# Editing an antibody against a Paenibacillus DUF7660 protein

The target is a DUF7660 family protein from an unclassified Paenibacillus, or possibly one domain of it. The site is mostly helical, with aromatic side chains set among acidic and other polar ones.

Target sequence: MGKPNDLIDHIKTKEDFIQFVSLLRDNLAHKPEEWENRALADYFDAIESWMQDMDGFYQNQNKETPADASWQLFASILMAAKYYE

Starting antibody Fv: VH: EVQLVQSGGGLVQPGRSLRLSCTASGFTFSSRAMSWVRQAPGKGLEWVGFIQKKTKSYTTEYAASVKGRFTISRDDSKSIAYLQMNSLKTEDTAVYYCTRLTMFFAYWGQGTLVTVSS VL: DVVMTQSPLSLPVTPGEPASISCRSSQSYVSGDGQDRLDWYLQKPGQSPQLLIYLASNRLSGVPDRFSGSGSGTDFTLKISRVEAEDVGVYYCMQKQRGLILTFGPGTKVDIK

The predicted pose of the binder on its target:
């Protein structure tokens, strides 16, 4: 499906990230029912919880957690915060 | 390493009360919801309820079979989750598990047997 | 009120042969990432349940690759390509709902015949 998740694998530049954020904002506006974390406080809480748990996400895929920040990593965190509890 | 160590079970007569404890270690307890699941002897797993973390205002939910009789609480300073069981019935006889479930992991306590019998 | 069913409820298997367990949920629940919130657990005799498969098809680290999950929506399948003696136990599907409510299937007892 042509969801924001499909775009994350292709994010390499700041410009790619800006476009991703725009799609995520539009997704919230038009399909709020897909969001577990609609209030700002819930969204930040989800960012924190995801980042505490994300090593397990990578471990289960036989990958290492990215050592450095990247536009792709930032996008993956913002997408996870939509639904992570 | 994550550990959930349970205590407080035993034999109790119908109509009485019992409190189960679940002591957590190896993670930031205050930032996680905690759940209870039970299993009657020879039967399947049954969700009992959960308690949310502080940033979610400690809200609780319960299975219909226990609502109004059971109360889930927590003490974040001690990293303990509690299951207070009131007005116990013979149908409540089960091994009770505390759990921490995430999208990618499941952590279960060792289980505590509660037997409700005359 | 979600109802989960499993088929079969009892599954005697000859060692080395495949096993297949079906799970059906009365309601679909897909998280915002597009993945079904359906997990598979194994409870070996005398033990606490252990997670095998999360989000319908993802193996937990350390779970042998003979286990695989598939399906979407309301219909899911767990397959064991070659059953080993250590695979004996009861397999539960579980759907996690919004607000952390959990619904378990009735379980499938896998045993060596």
């Amino acid at each position: 499906m042509g969801k924001p998740n499909d775009l994350i694998d292709h994010i390499k530049t700041k410009e790619d990230f800006i476009q991703f954020v725009s799609l995520l904002r539009d997704n919230l506006a038009h399909k709020p029912e897909e969001w577990e974390n609609r209030a700002l406080a819930d969204y930040f809480d989800a960012i924190e919880s995801w980042m505490q748990d994300m090593d397990g996400f990578y471990q289960n895929q036989n990958k290492e957690t990215p050592a450095d920040a990247s536009w792709q990593l930032f996008a993956s965190i913002l997408m996870a915060a939509k639904y992570y509890e | 390493e994550v550990q959930l160590v349970q205590s407080g079970g035993g034999l109790v007569q119908p109509g009485r009360s019992l409190r189960l404890s679940c002591t957590a270690s190896g993670f930031t307890f205050s930032s996680r919801a905690m759940s209870w699941v039970r299993q009657a002897p020879g039967k399947g797993l049954e969700w009992v309820g959960f308690i949310q973390k502080k940033t979610k205002s400690y809200t609780t939910e319960y299975a219909a079979s226990v609502k109004g009789r059971f109360t889930i609480s927590r003490d974040d300073s001690k990293s303990i989750a509690y299951l207070q069981m009131n007005s116990l019935k013979t149908e409540d006889t089960a091994v009770y598990y505390c759990t921490r479930l995430t999208m990618f992991f499941a952590y279960w306590g060792q289980g505590t047997l509660v037997t409700v019998s005359s | 009120d979600v109802v989960m069913t499993q088929s079969p409820l009892s599954l005697p298997v000859t060692p080395g042969e495949p096993a297949s367990i079906s799970c059906r949920s009365s309601q679909s629940y897909v998280s915002g990432d597009g993945q079904d919130r359906l997990d598979w657990y194994l409870q070996k005799p005398g033990q606490s349940p252990q997670l095998l498969i999360y989000l319908a098809s993802n193996r937990l680290s350390g779970v042998p690759d003979r286990f695989s999950g598939s399906g979407s929506g309301t219909d899911f399948t767990l397959k064991i390509s070659r059953v080993e003696a250590e695979d004996v136990g009861v397999y539960y599907c579980m759907q996690k709902q919004r607000g952390l409510i959990l619904t378990f299937g009735p379980g499938t007892k896998v045993d060596i015949k």

All structures and binding outcomes here are computed, and none comes from an experiment. Numbering runs sequentially along each chain, without an antibody scheme.

At the start, heavy-chain CDR-H3 lies against the target's Trp50, Phe57, Tyr83 and Tyr84, while heavy-chain lysines and arginines pair with target Asp42, Asp45 and Asp53. The light chain reaches target Glu36, Asn60 and the C-terminal end.

## 1. Heavy-chain position 32

We begin with threonine in place of heavy-chain Arg32, a CDR-H1 residue that hydrogen-bonds to target Gln52 and forms a salt bridge with Asp53. The design scores level with the start, and the edit is dropped. Threonine makes no lasting contact, and heavy-chain Ser31 also loses its bond to target Gln52, so these polar links seem dispensable.

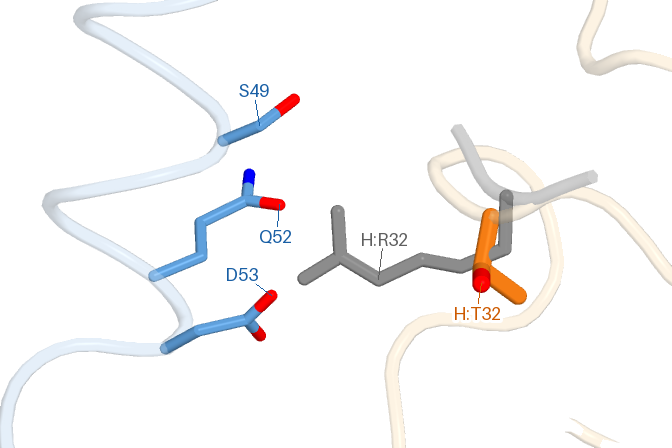
Threonine (orange) in place of heavy-chain Arg32 (gray), with target Ser49, Gln52 and Asp53 in blue. Only one of the repeated predictions is pictured each time, with dashes for its possible hydrogen bonds; the discussion ignores those that don't recur across predictions.

## 2. Heavy-chain position 104 and light-chain position 33

This design has leucine in place of heavy-chain Phe104 in CDR-H3 and glutamate in place of light-chain Asp33 in CDR-L1. The phenylalanine sits against target Trp50, Phe57 and Tyr84, its backbone bonded to Asn60; the aspartate rests on target Tyr83.

Predicted binding is about the same, and neither edit stays. Leucine keeps the aromatic neighbors and touches target Asp53 but loses the backbone bond. Glutamate trades target Tyr83 for Met79 and a salt bridge with Lys82. Gains and losses may cancel.

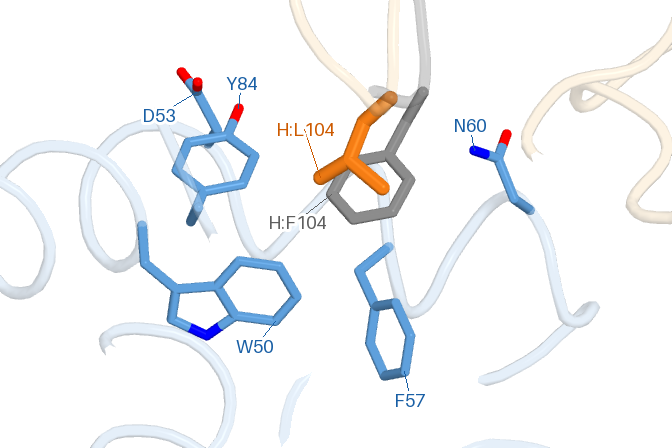
Leucine in place of heavy-chain Phe104, beside target Trp50, Phe57 and Tyr84.

## 3. Heavy-chain position 104

Next comes tyrosine in place of heavy-chain Phe104, the ring against target Trp50, Phe57 and Tyr84. By the model, this design is about as likely to bind as the start, which we keep. Tyrosine preserves the old contacts, touches target Gly56 and hydrogen-bonds to Trp50. The new bond may only repay the cost of taking a hydroxyl out of water.

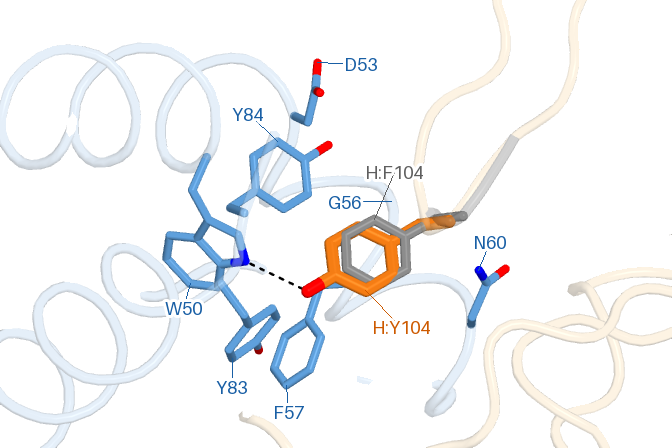
Tyrosine in place of heavy-chain Phe104, with target Trp50, Gly56, Phe57 and Tyr84.

## 4. Light-chain positions 29 and 54

Here we have lysine in place of light-chain Tyr29 in CDR-L1 and arginine in place of light-chain Tyr54 in the framework. The first tyrosine hydrogen-bonds to target Glu36; the second lies against Asn60 and bonds to it.

The design is predicted to bind worse than the start and is discarded. Neither new side chain holds a steady contact. Flexible cations probably substitute poorly for rings that position a hydroxyl, though either edit could be responsible.

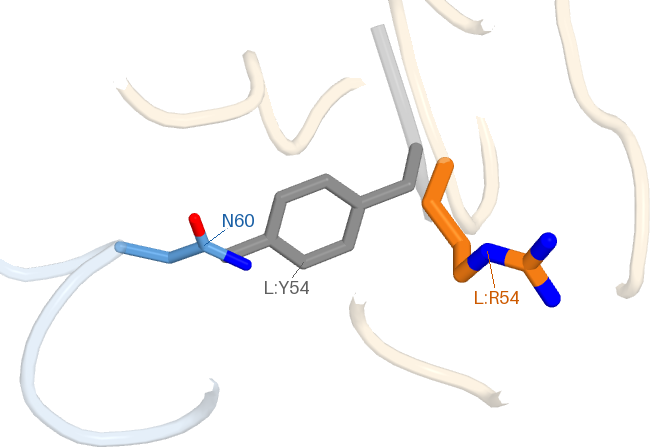
Arginine in place of light-chain Tyr54, near target Asn60.

## 5. Light-chain position 33

The edit is proline in place of light-chain Asp33, which leans on target Tyr83. It scores about even with the start and is not kept. Proline only grazes target Pro4 and Glu34, suggesting that the aspartate's contact contributes little in this setting.

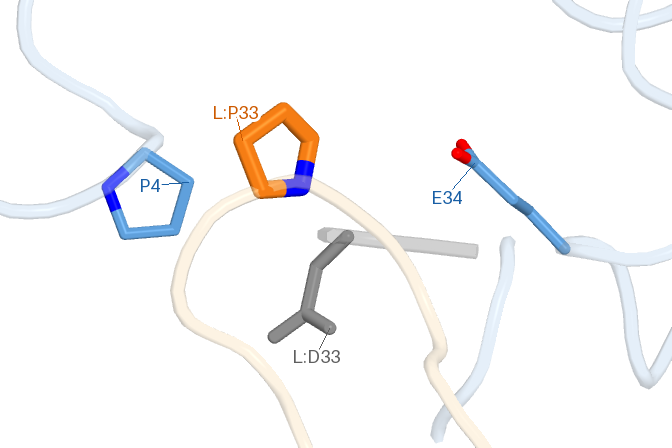
Proline in place of light-chain Asp33, with the old binder overlaid on the new pose near target Pro4 and Glu34.

## 6. Heavy-chain position 32 and light-chain position 32

This design combines histidine in place of heavy-chain Arg32, the partner of target Gln52 and Asp53, with serine in place of light-chain Gly32, a CDR-L1 residue that skims target Glu34, Lys82 and Tyr83.

It scores below the start, so both edits go. Histidine keeps the bond to target Gln52 but loses the salt bridge, while serine settles against target Glu34 and Lys82. Design 1 lost that bridge without penalty, so the contacts leave this unexplained. The loop may need glycine's flexibility, but serine is never tested alone.

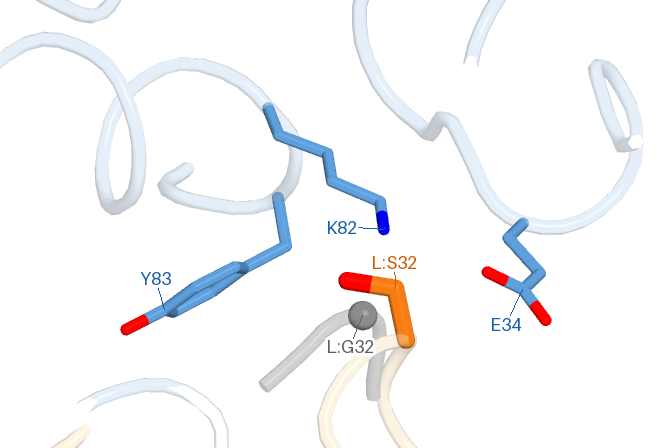
Serine in place of light-chain Gly32, with target Glu34, Lys82 and Tyr83.

## 7. Light-chain position 98

In CDR-L3 we have lysine in place of light-chain Arg98, which bonds to the backbone of target Glu33 and lies along Glu36 in a salt bridge. Predicted binding hardly moves, and arginine stays. Lysine finds no stable partner, so the arginine's contacts appear to add little.

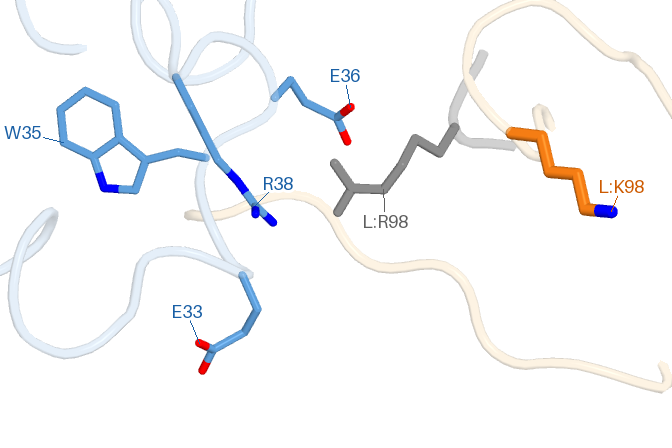
Lysine in place of light-chain Arg98, near target Glu33 and Glu36.

## 8. Heavy-chain positions 55 and 103

The edits are arginine in place of heavy-chain Thr55 in CDR-H2 and valine in place of heavy-chain Met103 in CDR-H3. Threonine hydrogen-bonds to target Asp45, and methionine spans target Tyr83 and Tyr84.

By the model, this design is less likely to bind than the start, and it is set aside. Arginine gains a salt bridge to target Asp45 and a bond to the Ala41 backbone, but the shorter valine reaches only target Tyr84. Lost packing may outweigh the new charge pair, although the edits cannot be separated.

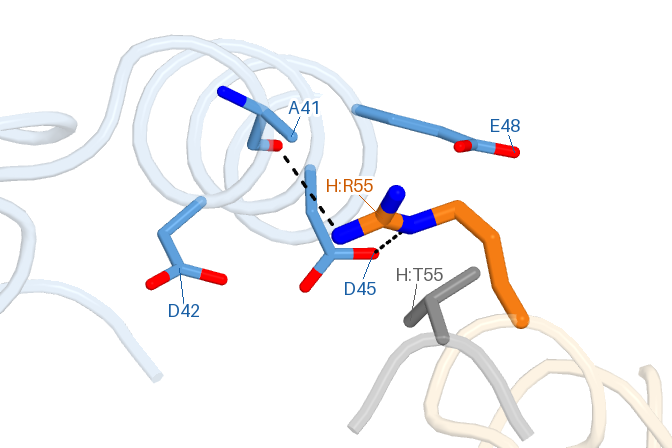
Arginine in place of heavy-chain Thr55, with target Ala41 and Asp45.

## 9. Light-chain position 59

This design puts phenylalanine in place of light-chain Arg59, a CDR-L2 residue that just brushes target Asn60. It scores much like the start and is not carried forward. The ring has equally little contact, so the position is probably too peripheral to matter.

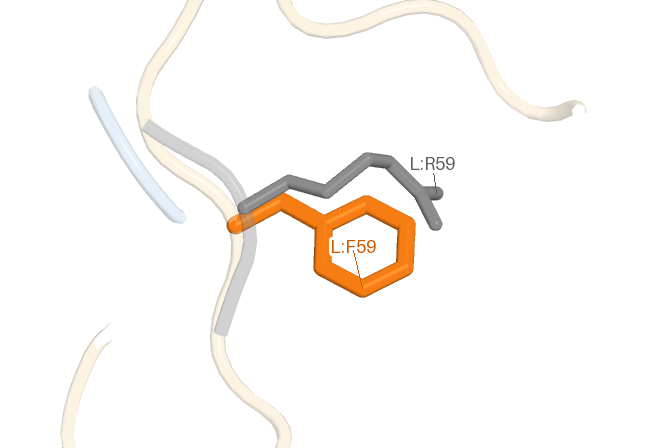
Phenylalanine in place of light-chain Arg59, with no target residue close enough to draw.

## 10. Heavy-chain position 55 and light-chain position 99

Valine in place of heavy-chain Thr55 comes with phenylalanine in place of light-chain Gly99 in CDR-L3. The threonine bonds to target Asp45, and the glycine lightly touches target Glu85.

The design is predicted to bind about as well as the start, which remains the best design so far. Both new residues only graze those partners, and heavy-chain Ser31 loses its bond to target Gln52. The threonine's hydroxyl looks inessential.

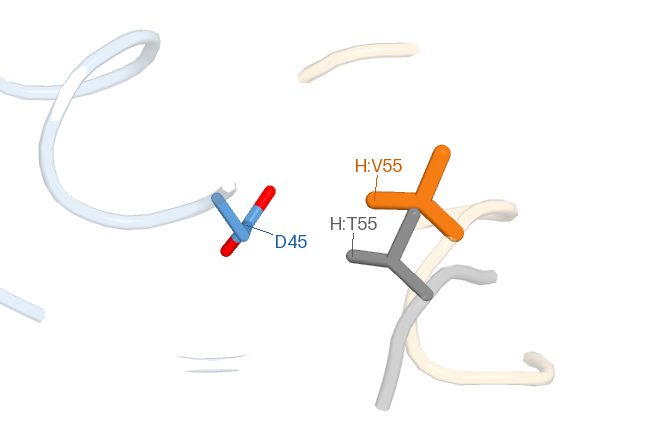
Valine in place of heavy-chain Thr55, beside target Asp45.

## 11. Heavy-chain position 53

Now we have arginine in place of heavy-chain Lys53 in CDR-H2, which pairs with target Asp45 and hydrogen-bonds to Ser49. The design scores on a par with the start, so lysine remains. Arginine keeps the salt bridge and bonds to the backbone of target Glu85 instead of Ser49, plausibly an even exchange.

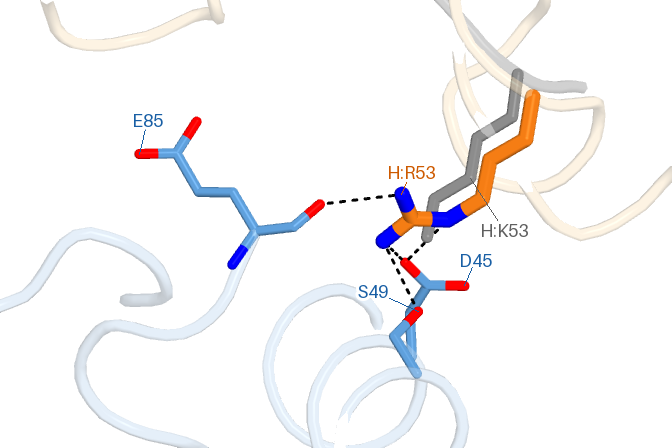
Arginine in place of heavy-chain Lys53, with target Asp45, Ser49 and Glu85.

## 12. Light-chain positions 31 and 61

This design has threonine in place of light-chain Ser31 in CDR-L1 and histidine in place of light-chain Ser61 in CDR-L2. The first serine has no regular partner; the second bonds through its backbone to target Asn60.

It is predicted to bind better than the start and becomes the best design so far. Threonine rests against target Tyr83, to which light-chain Asp33 now hydrogen-bonds. Histidine keeps the bond to target Asn60, lies over Gln59 and Asn60, and bonds to the Gln59 backbone. Both larger side chains seem to fill unused space, and either or both could account for the gain.

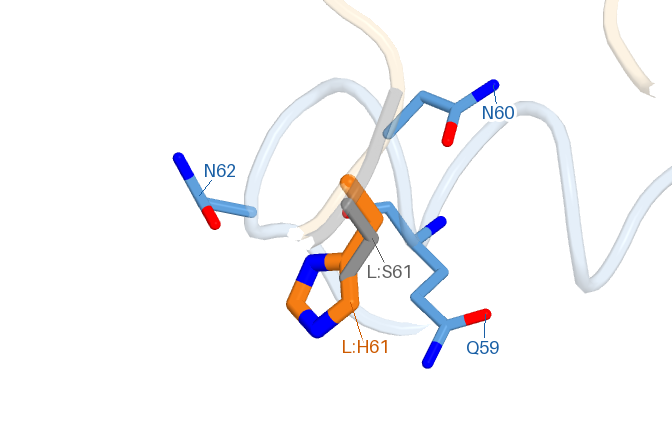
Histidine in place of light-chain Ser61, with target Gln59, Asn60 and Asn62.

## 13. Heavy-chain position 104

On this new background comes tyrosine in place of heavy-chain Phe104, which now touches target Asp53 and Gly56 as well as its aromatic neighbors. The result scores level with design 12, which stays. Tyrosine again bonds to target Trp50, while contact with Asp53 passes to heavy-chain Thr102. The added bond apparently is not enough by itself.

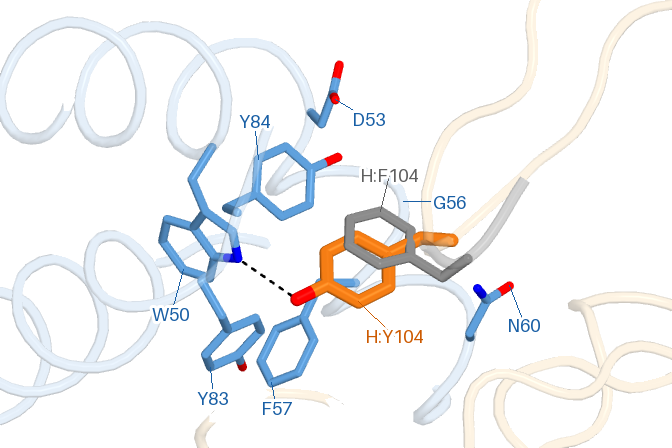
Tyrosine in place of heavy-chain Phe104, among target Trp50, Asp53, Phe57 and Tyr84.

## 14. Heavy-chain position 105

The edit is arginine in place of heavy-chain Phe105 in CDR-H3, which in the best design so far only skims target Asp53. By the model, this design is more likely to bind than design 12, and the edit is carried forward.

Arginine hydrogen-bonds to target Gln59 and Asn60. Heavy-chain Thr102 meets target Asp53, while light-chain His61 no longer lies against target Asn60. A long hydrogen-bond donor probably suits these amide residues better than an underused ring.

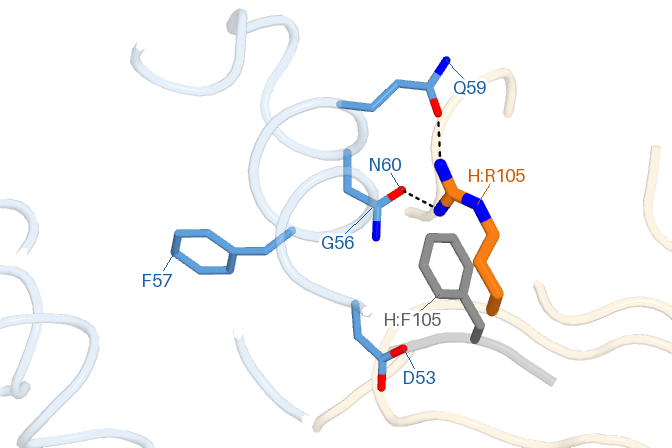
Arginine in place of heavy-chain Phe105, with target Asp53, Gln59 and Asn60.

## 15. Heavy-chain position 104

With arginine next door, we again have tyrosine in place of heavy-chain Phe104, whose ring contacts target Trp50, Asp53, Gly56, Phe57 and Tyr84. This design scores above design 14, and the edit is kept.

Tyrosine bonds to target Trp50 and retains the old contacts except Asp53. The same bond brought no gain in designs 3 and 13, so contacts alone do not explain the result. Only heavy-chain Arg105 distinguishes this design from design 13; it may steady the loop so that the hydroxyl pays off.

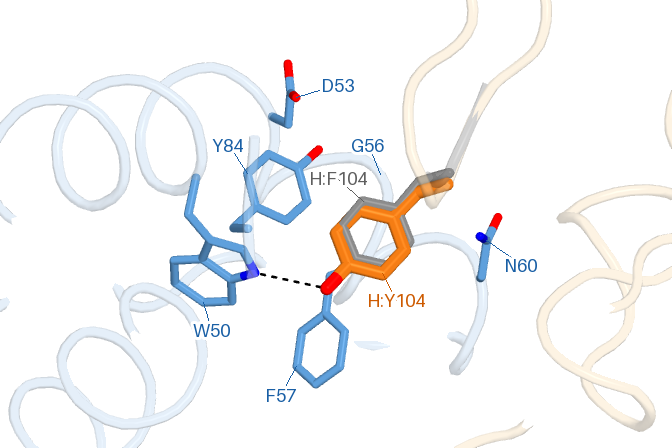
Tyrosine in place of heavy-chain Phe104, with target Trp50, Gly56, Phe57, Asn60 and Tyr84.

## What this target wants from a binder

Design 15 is the best overall. It is predicted to bind far better than the start, with a confidently modelled interface, and it carries light-chain Thr31 and His61 with heavy-chain Tyr104 and Arg105.

Final sequences: VH: EVQLVQSGGGLVQPGRSLRLSCTASGFTFSSRAMSWVRQAPGKGLEWVGFIQKKTKSYTTEYAASVKGRFTISRDDSKSIAYLQMNSLKTEDTAVYYCTRLTMYRAYWGQGTLVTVSS VL: DVVMTQSPLSLPVTPGEPASISCRSSQSYVTGDGQDRLDWYLQKPGQSPQLLIYLASNRLHGVPDRFSGSGSGTDFTLKISRVEAEDVGVYYCMQKQRGLILTFGPGTKVDIK

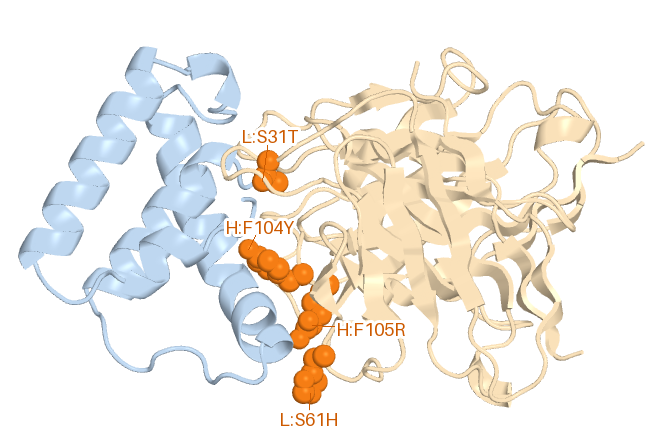
The final complex, with the target pale blue, the binder pale orange and the side chains changed from the start as orange spheres.

The predictions favor a large, mostly hydrophobic side chain at heavy-chain 104 against target Trp50, Phe57 and Tyr84. Tyrosine comes out ahead only alongside heavy-chain Arg105, a long donor that reaches target Gln59 and Asn60. They also favor, as a pair, light-chain Thr31 against target Tyr83 and light-chain His61 against target Gln59.

Heavy-chain Arg32, Lys53, Lys56 and Arg100 meet the target's aspartates in the final model, although individual polar contacts, such as those of heavy-chain Arg32 and light-chain Arg98, can go with little predicted cost.

The warnings all come from paired edits, so they are tentative for any single position. The predictions disfavor replacing light-chain Tyr29 and Tyr54 with cations, shortening heavy-chain Met103 to valine alongside arginine at heavy-chain 55, and combining histidine at heavy-chain 32 with serine at light-chain 32.